# Designing a minibinder against a bacterial YqcC-like domain-containing protein

The target is a bacterial YqcC-like domain-containing protein.

Target sequence: MLTYLTRQQLIKLHDELVIAALWSATLPSESAMQSSAPFACDTMAFEQWLQFILIPKMHYLLDSAMPLPKAIAIAPMAEHVWAGKPEFCRIIKTITELDELLSETN

Starting binder sequence: MNREDVIDRVARMLERKARKNENARRLFNQLSEADIRRLVRRAVELDLEFQGEDDVEEEILEALVDAVFGRVMRELRRLSQ

Predicted structure:
């Protein structure tokens, strides 16, 4: 079931970000949170966007039984940000699998 | 697979983060024991995958997680005084 699988991928992503020391204990500024740029690339690091914008929004949509976003294409950004860094290979794969779940349009 | 090597490698990595990374230490202090155990399990899984150990039986995985979790919790208690 898509909602269950999506929720499990978000939990896995959280855990992997924590393990990689990319999960922050402190919140970005309110202005940083209101960026209109793709992935908030002008105000925060990609992993902060995952932590503070993507993951909470996805959980909210799942908990509210609202439509999930389709075809976000998060994986290309992950591959760019962590290019040449094999320690992040698993996180990139987890994000790729999330993209695949979100690309299922039925 | 050498179980003691897996346990030592994963536990030392997590213990070092708790001791030397203030952000990671604050985060561990905010997490429940269940969340920390889940993180430990994921860290063990990642280590096994990196070492090329596929299809590890659940019983063995759980034993590794138990051992690593015990070490991590002991270190977190020590750091909290």
């Amino acid at each position: 079931m898509l909602t269950y699988l999506t929720r499990q991928q978000l939990i896995k992503l959280h855990d992997e970000l924590v393990i990689a020391a990319l999960w922050s204990a402190t919140l970005p500024s309110e202005s940083a949170m209101q960026s209109s740029a793709p992935f908030a690339c002008d105000t925060m690091a990609f992993e902060q966007w995952l932590q503070f914008i993507l993951i909470p929004k996805m959980h909210y949509l799942l908990d509210s039984a609202m439509p999930l976003p389709k075809a976000i294409a998060i994986a290309p950004m992950a591959e760019h940000v962590w290019a040449g860094k094999p320690e992040f290979c698993r996180i990139i794969k987890t994000i790729t699998e999330l993209d695949e779940l979100l690309s299922e349009t039925n | 697979m050498n179980r003691e090597d897996v346990i030592d490698r994963v536990a030392r990595m997590l213990e070092r983060k708790a001791r030397k990374n203030e952000n990671a230490r604050r985060l561990f202090n905010q997490l429940s024991e269940a969340d920390i155990r889940r993180l430990v399990r994921r860290a063990v899984e990642l280590d096994l995958e990196f070492q090329g150990e596929d299809d590890v039986e659940e019983e063995i995985l759980e034993a590794l997680v138990d051992a690593v979790f015990g070490r991590v919790m002991r270190e977190l208690r020590r750091l909290s005084q």

All structures and changes in binding described here come from computation, not measurement.

## The surface around target I19

The swap L39→V, within the binding region on the binder's helix 3, is predicted to favor binding. Leucine rests against target D15 and V18, and valine keeps both while adding target I19. The shorter, branched side chain probably fits this partly hydrophobic surface more closely. V39 is carried forward.

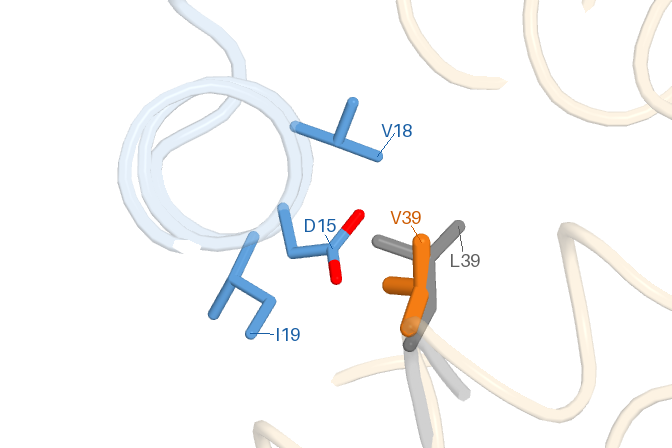
Binder swap L39→V, with the old side chain in gray, the new one in orange, and target D15, V18 and I19 in blue. Dashes in these pictures mark polar contacts in a single prediction; the text counts only contacts that most of the models share.

The V39→W mutant, set against the best design so far, is predicted to be a far weaker binder. Valine nestles against target D15, V18 and I19, whereas the mutant cannot be placed reliably on the target. The large indole ring probably lacks room, and V39 stays.

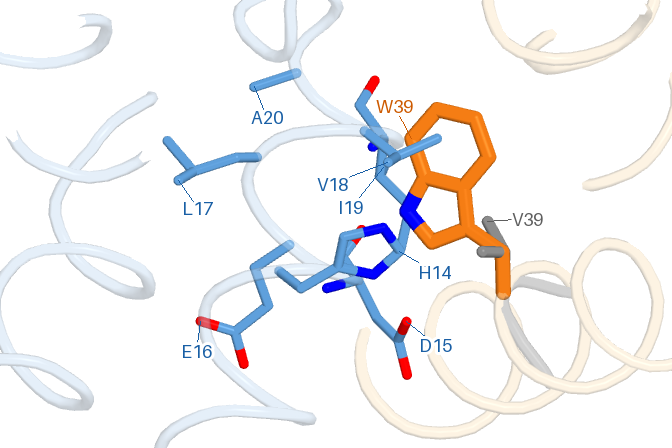
Binder swap V39→W, overlaid on the earlier pose beside target H14 through A20.

For the M13→R mutant, on binder helix 1, binding is expected to deteriorate sharply. Methionine only grazes target I19, yet with arginine no convincing complex forms in the model. So slight a contact does not explain the loss, although a charge beside a hydrophobic residue may be costly. M13 is kept.

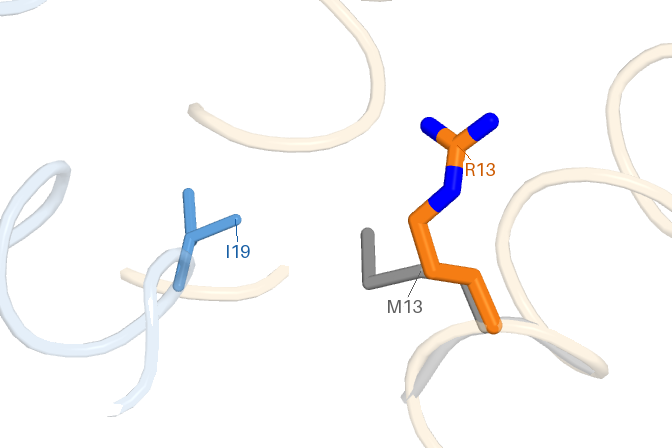
Binder swap M13→R, overlaid on the earlier pose near target I19.

R42→M, on binder helix 3, is predicted to disfavor binding strongly. Arginine lies across target K12, D15, E16 and I19 and forms a salt bridge with E16, despite the nearby positive charge of K12. The mutant has no dependable bound arrangement. Methionine is also long and flexible, so the missing charged tip is a likely cause. R42 remains.

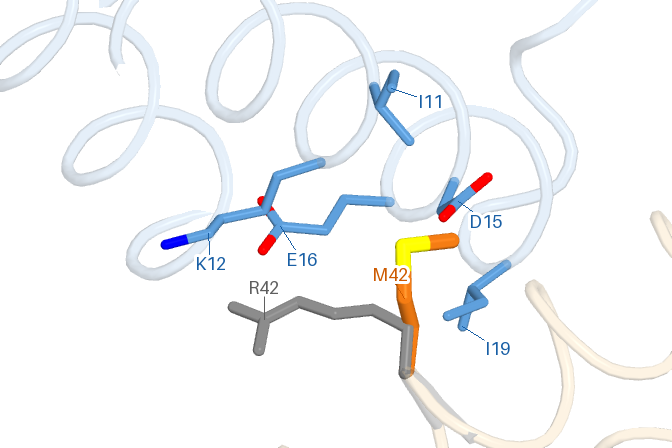
Binder swap R42→M, overlaid on the earlier pose with target I11, K12, D15, E16 and I19.

Compared with the best design so far, the L46→T mutant is a much weaker binder in the prediction. Leucine, one turn further along helix 3, leans on target R90, but with threonine the binder's placement becomes uncertain. A short, polar side chain may be unable to cover the hydrocarbon stem of that arginine. L46 is retained.

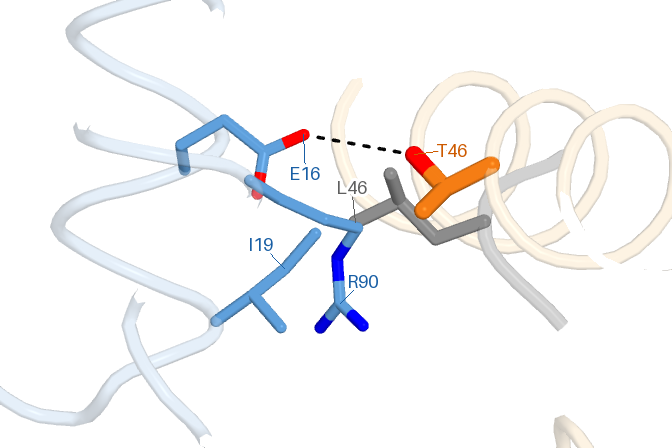
Binder swap L46→T with target E16, I19 and R90.

## Binder helix 2 and the target loop

For the mutant combining L27→V and Q30→G, both on binder helix 2, binding is expected to improve greatly. Binder L27 touches target V18 and W23, and valine extends this to S24 and A25 in the target's loop. Binder Q30 only brushes target A25, and glycine makes no lasting contact. Smaller side chains may let the helix settle closer to the loop, but neither swap can be credited alone. Both are carried forward.

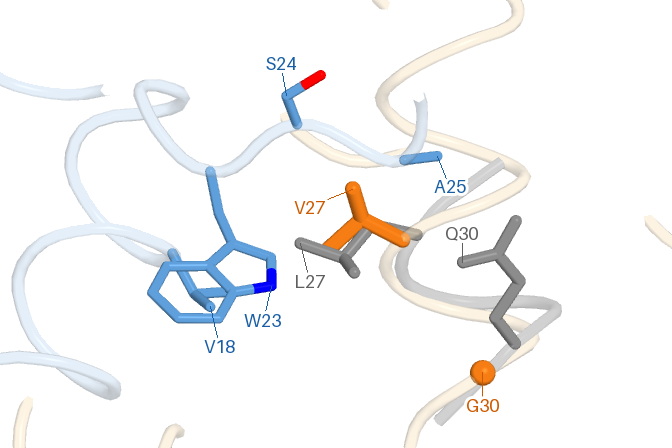
Binder swaps L27→V and Q30→G with target V18, W23, S24 and A25.

## Binder helix 3 and the target's charged residues

V39→N, within the binding region, is predicted to disfavor binding heavily. Valine's fit against target D15, V18 and I19 gives way to a poorly defined complex. Asparagine is close to valine in size, so the likely problem is a polar amide pressed against hydrophobic neighbors. The binder keeps V39.

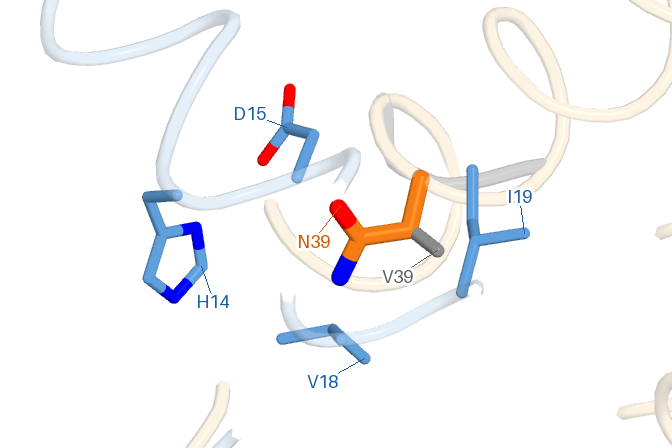
Binder swap V39→N, overlaid on the earlier pose with target H14, D15, V18 and I19.

The R42→A mutant is modelled as a far weaker binder than the best design so far. It has no trustworthy placement on the target. A methyl group can neither span target K12, D15, E16 and I19 nor pair with E16, so both packing and charge attraction are presumably lost. The swap is dropped.

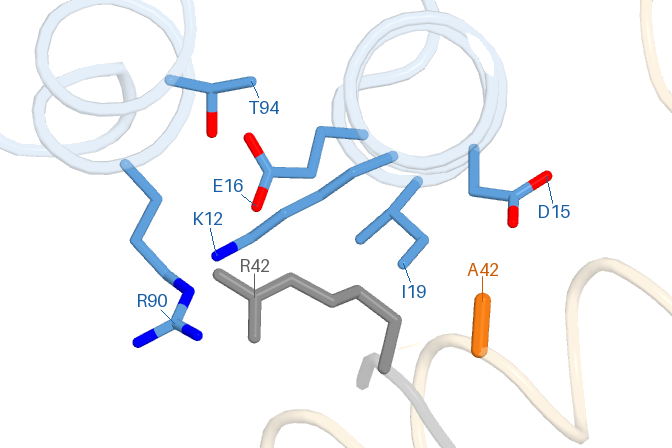
Binder swap R42→A with target K12, D15, E16, I19, R90 and T94.

For the R42→D mutant, predicted binding deteriorates severely. Arginine sits near the like charges of target K12 and R90, which an acid could in principle attract, but aspartate yields no credible complex. It is short, forfeits the salt bridge to target E16, and probably repels both that residue and target D15. R42 stays.

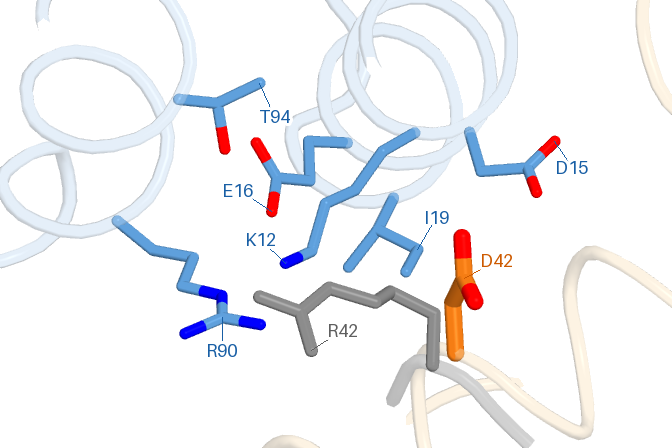
Binder swap R42→D with target K12, D15, E16, I19, R90 and T94.

F50→D, further along binder helix 3, is predicted to favor binding. Phenylalanine has no consistent partner on the target, whereas aspartate forms a salt bridge with target R90. The close approach between binder R42 and target R90 also disappears. Better charge pairing is the likely reason for the gain, and D50 is carried forward.

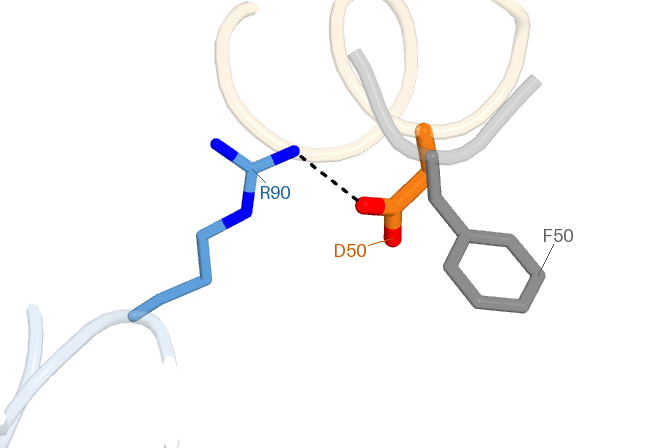
Binder swap F50→D with target R90.

## Contacts across the binder's helices

The mutant carrying V27→S and L46→F, set against the best design so far, is predicted to bind much more weakly. Serine stays against target W23 and hydrogen-bonds to its backbone, but loses valine's contacts with target V18 and A25. Phenylalanine keeps leucine's contact with target R90 and adds E16 and I19, while binder R42 moves its salt bridge from target E16 to D15. Binder A24 and L31 also gain contacts, so new contacts do not guarantee a better design. Poorer loop packing or the rearranged arginine could be responsible, and neither swap is kept.

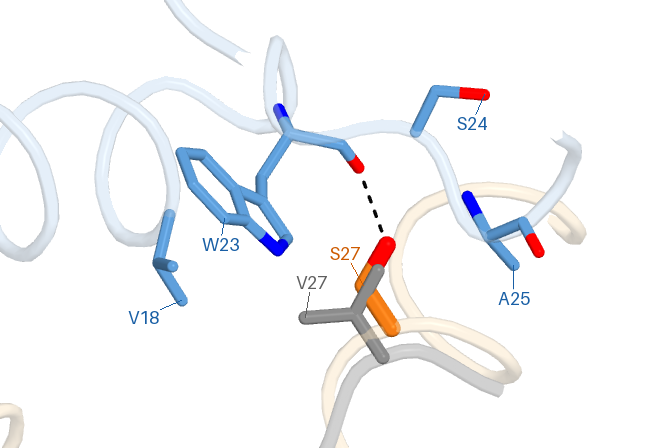
Binder swap V27→S with target V18, W23, S24 and A25.

For the mutant with N23→L and V39→F, binding is expected to fall steeply. Binder N23 touches target S24 and hydrogen-bonds to the backbone of target W23 and A25, bonds that a leucine side chain cannot make. Phenylalanine may also crowd valine's site at target D15, V18 and I19. No reliable complex emerges, and the two effects cannot be separated. Both swaps are discarded.

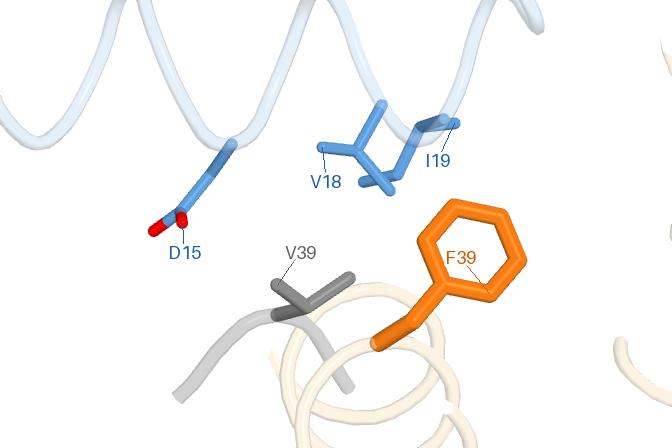
Binder swap V39→F with target D15, V18 and I19.

Together, M13→I on helix 1 and A43→L on helix 3 are predicted to disfavor binding strongly. Both original residues touch target I19. Leucine still does, but isoleucine does not. Binder V39 also loses target V18, and binder R42 no longer rests on target K12 and D15. The bulkier leucine may hold helix 3 away, although the shorter reach at position 13 could also matter. M13 and A43 remain.

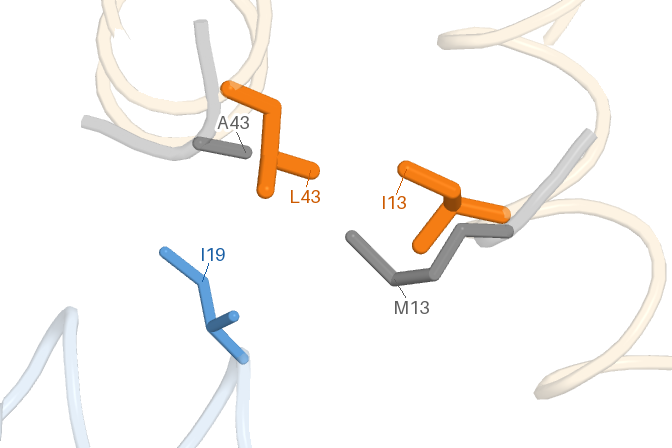
Binder swaps M13→I and A43→L with target I19.

Relative to the best design so far, the K17→L mutant is computed to be a far weaker binder. Lysine, on helix 1, lies against target I19, whereas leucine meets target A20, E87 and F88 as the binder shifts position. Binder M13 and R16 gain contacts around target E87, but binder N23 loses its hold on target W23, S24 and A25. The new packing apparently fails to repay the lost hydrogen bonds, and K17 is kept.

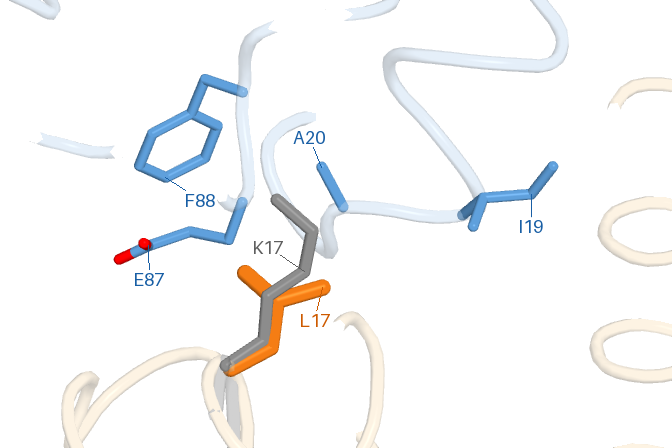
Binder swap K17→L, with the old binder overlaid on the new pose beside target I19, A20, E87 and F88.

## Around target D15 and R90

For the mutant pairing R38→N with D50→E, predicted binding deteriorates greatly. Binder R38 lies against target I11 and forms a salt bridge with target D15, while binder D50 pairs with target R90. The mutant's bound position is unresolved. Asparagine removes a charge whereas glutamate preserves one, making position 38 the likelier cause, though this is not isolated. Neither swap is retained.

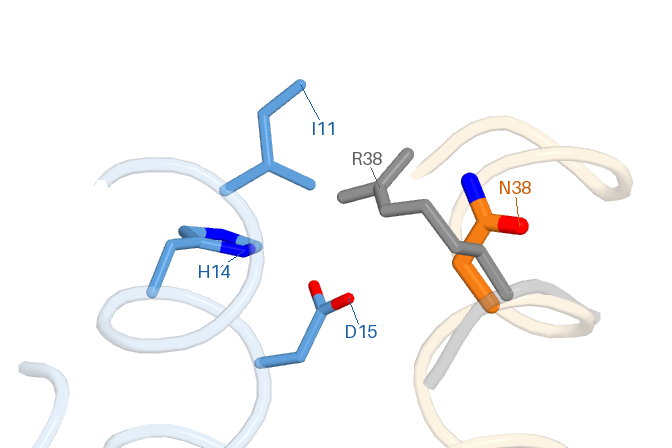
Binder swap R38→N, overlaid on the earlier pose with target I11, H14 and D15.

R38→W and E49→W, made together on binder helix 3, are predicted to disfavor binding severely. The original residues form salt bridges with target D15 and R90, respectively, and the mutant finds no well-defined place on the target. Lost charge or added bulk at either site could account for this. R38 and E49 stay.

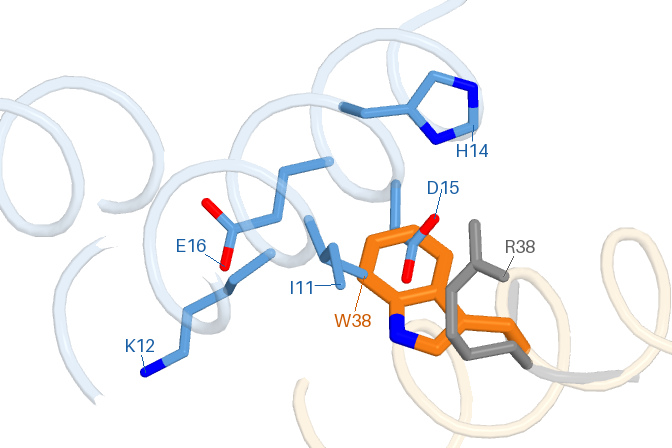
Binder swap R38→W, overlaid on the earlier pose with target I11, K12, H14, D15 and E16.

The L46→M mutant, set against the best design so far, is predicted to be a roughly equivalent binder. Methionine preserves leucine's contact with target R90 and also reaches target I19, while binder R42 comes near the like charge of target R90 again. These effects may offset each other, and L46 is kept.

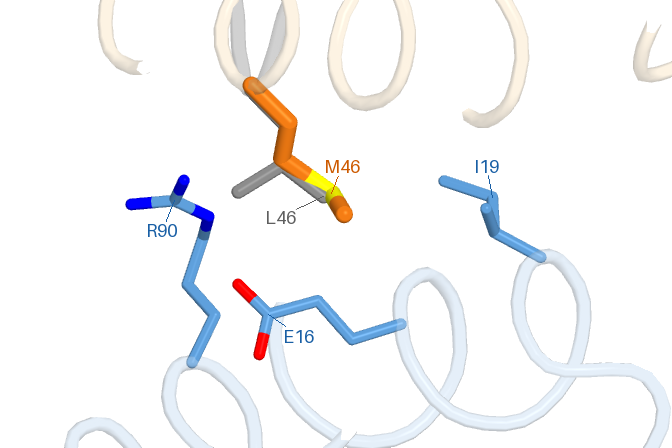
Binder swap L46→M with target E16, I19 and R90.

## The whole interface

The best design overall carries L27→V, Q30→G, L39→V and F50→D. It is predicted to bind far better than the starting design, and its interface is modelled with confidence.

Final binder sequence: MNREDVIDRVARMLERKARKNENARRVFNGLSEADIRRVVRRAVELDLEDQGEDDVEEEILEALVDAVFGRVMRELRRLSQ

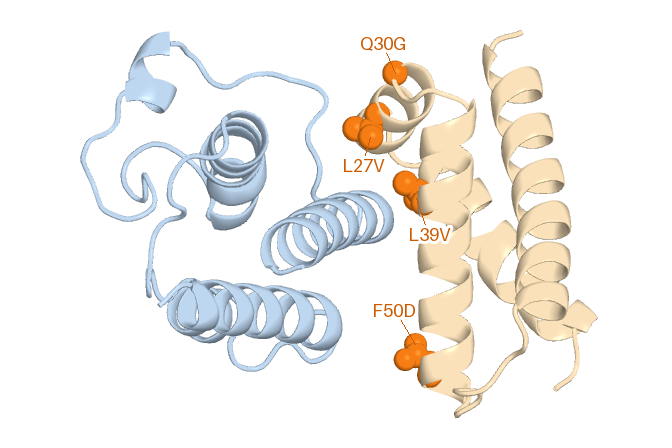
The final complex, with the target in pale blue, the binder in pale orange, and side chains that differ from the start as orange spheres.

The predictions favor compact hydrophobic packing over target V18 and I19. At binder position 39, valine does better than leucine and far better than bulky tryptophan or polar asparagine. Binder M13, K17 and A43 complete the surface around target I19. At the target loop, the favored design uses binder N23 for backbone hydrogen bonds, along with the small V27 and G30, whose benefit is seen only as a pair.

Along helix 3, the predictions favor complementary charges: arginines at binder positions 38 and 42 for target D15 and E16, and acids at 49 and 50 for target R90. Between them, position 46 suits leucine or methionine but not threonine. The changes to avoid are removing or reversing the charge at 42, putting arginine at 13 or leucine at 17, and gaining new packing at the expense of the existing salt bridges and loop hydrogen bonds.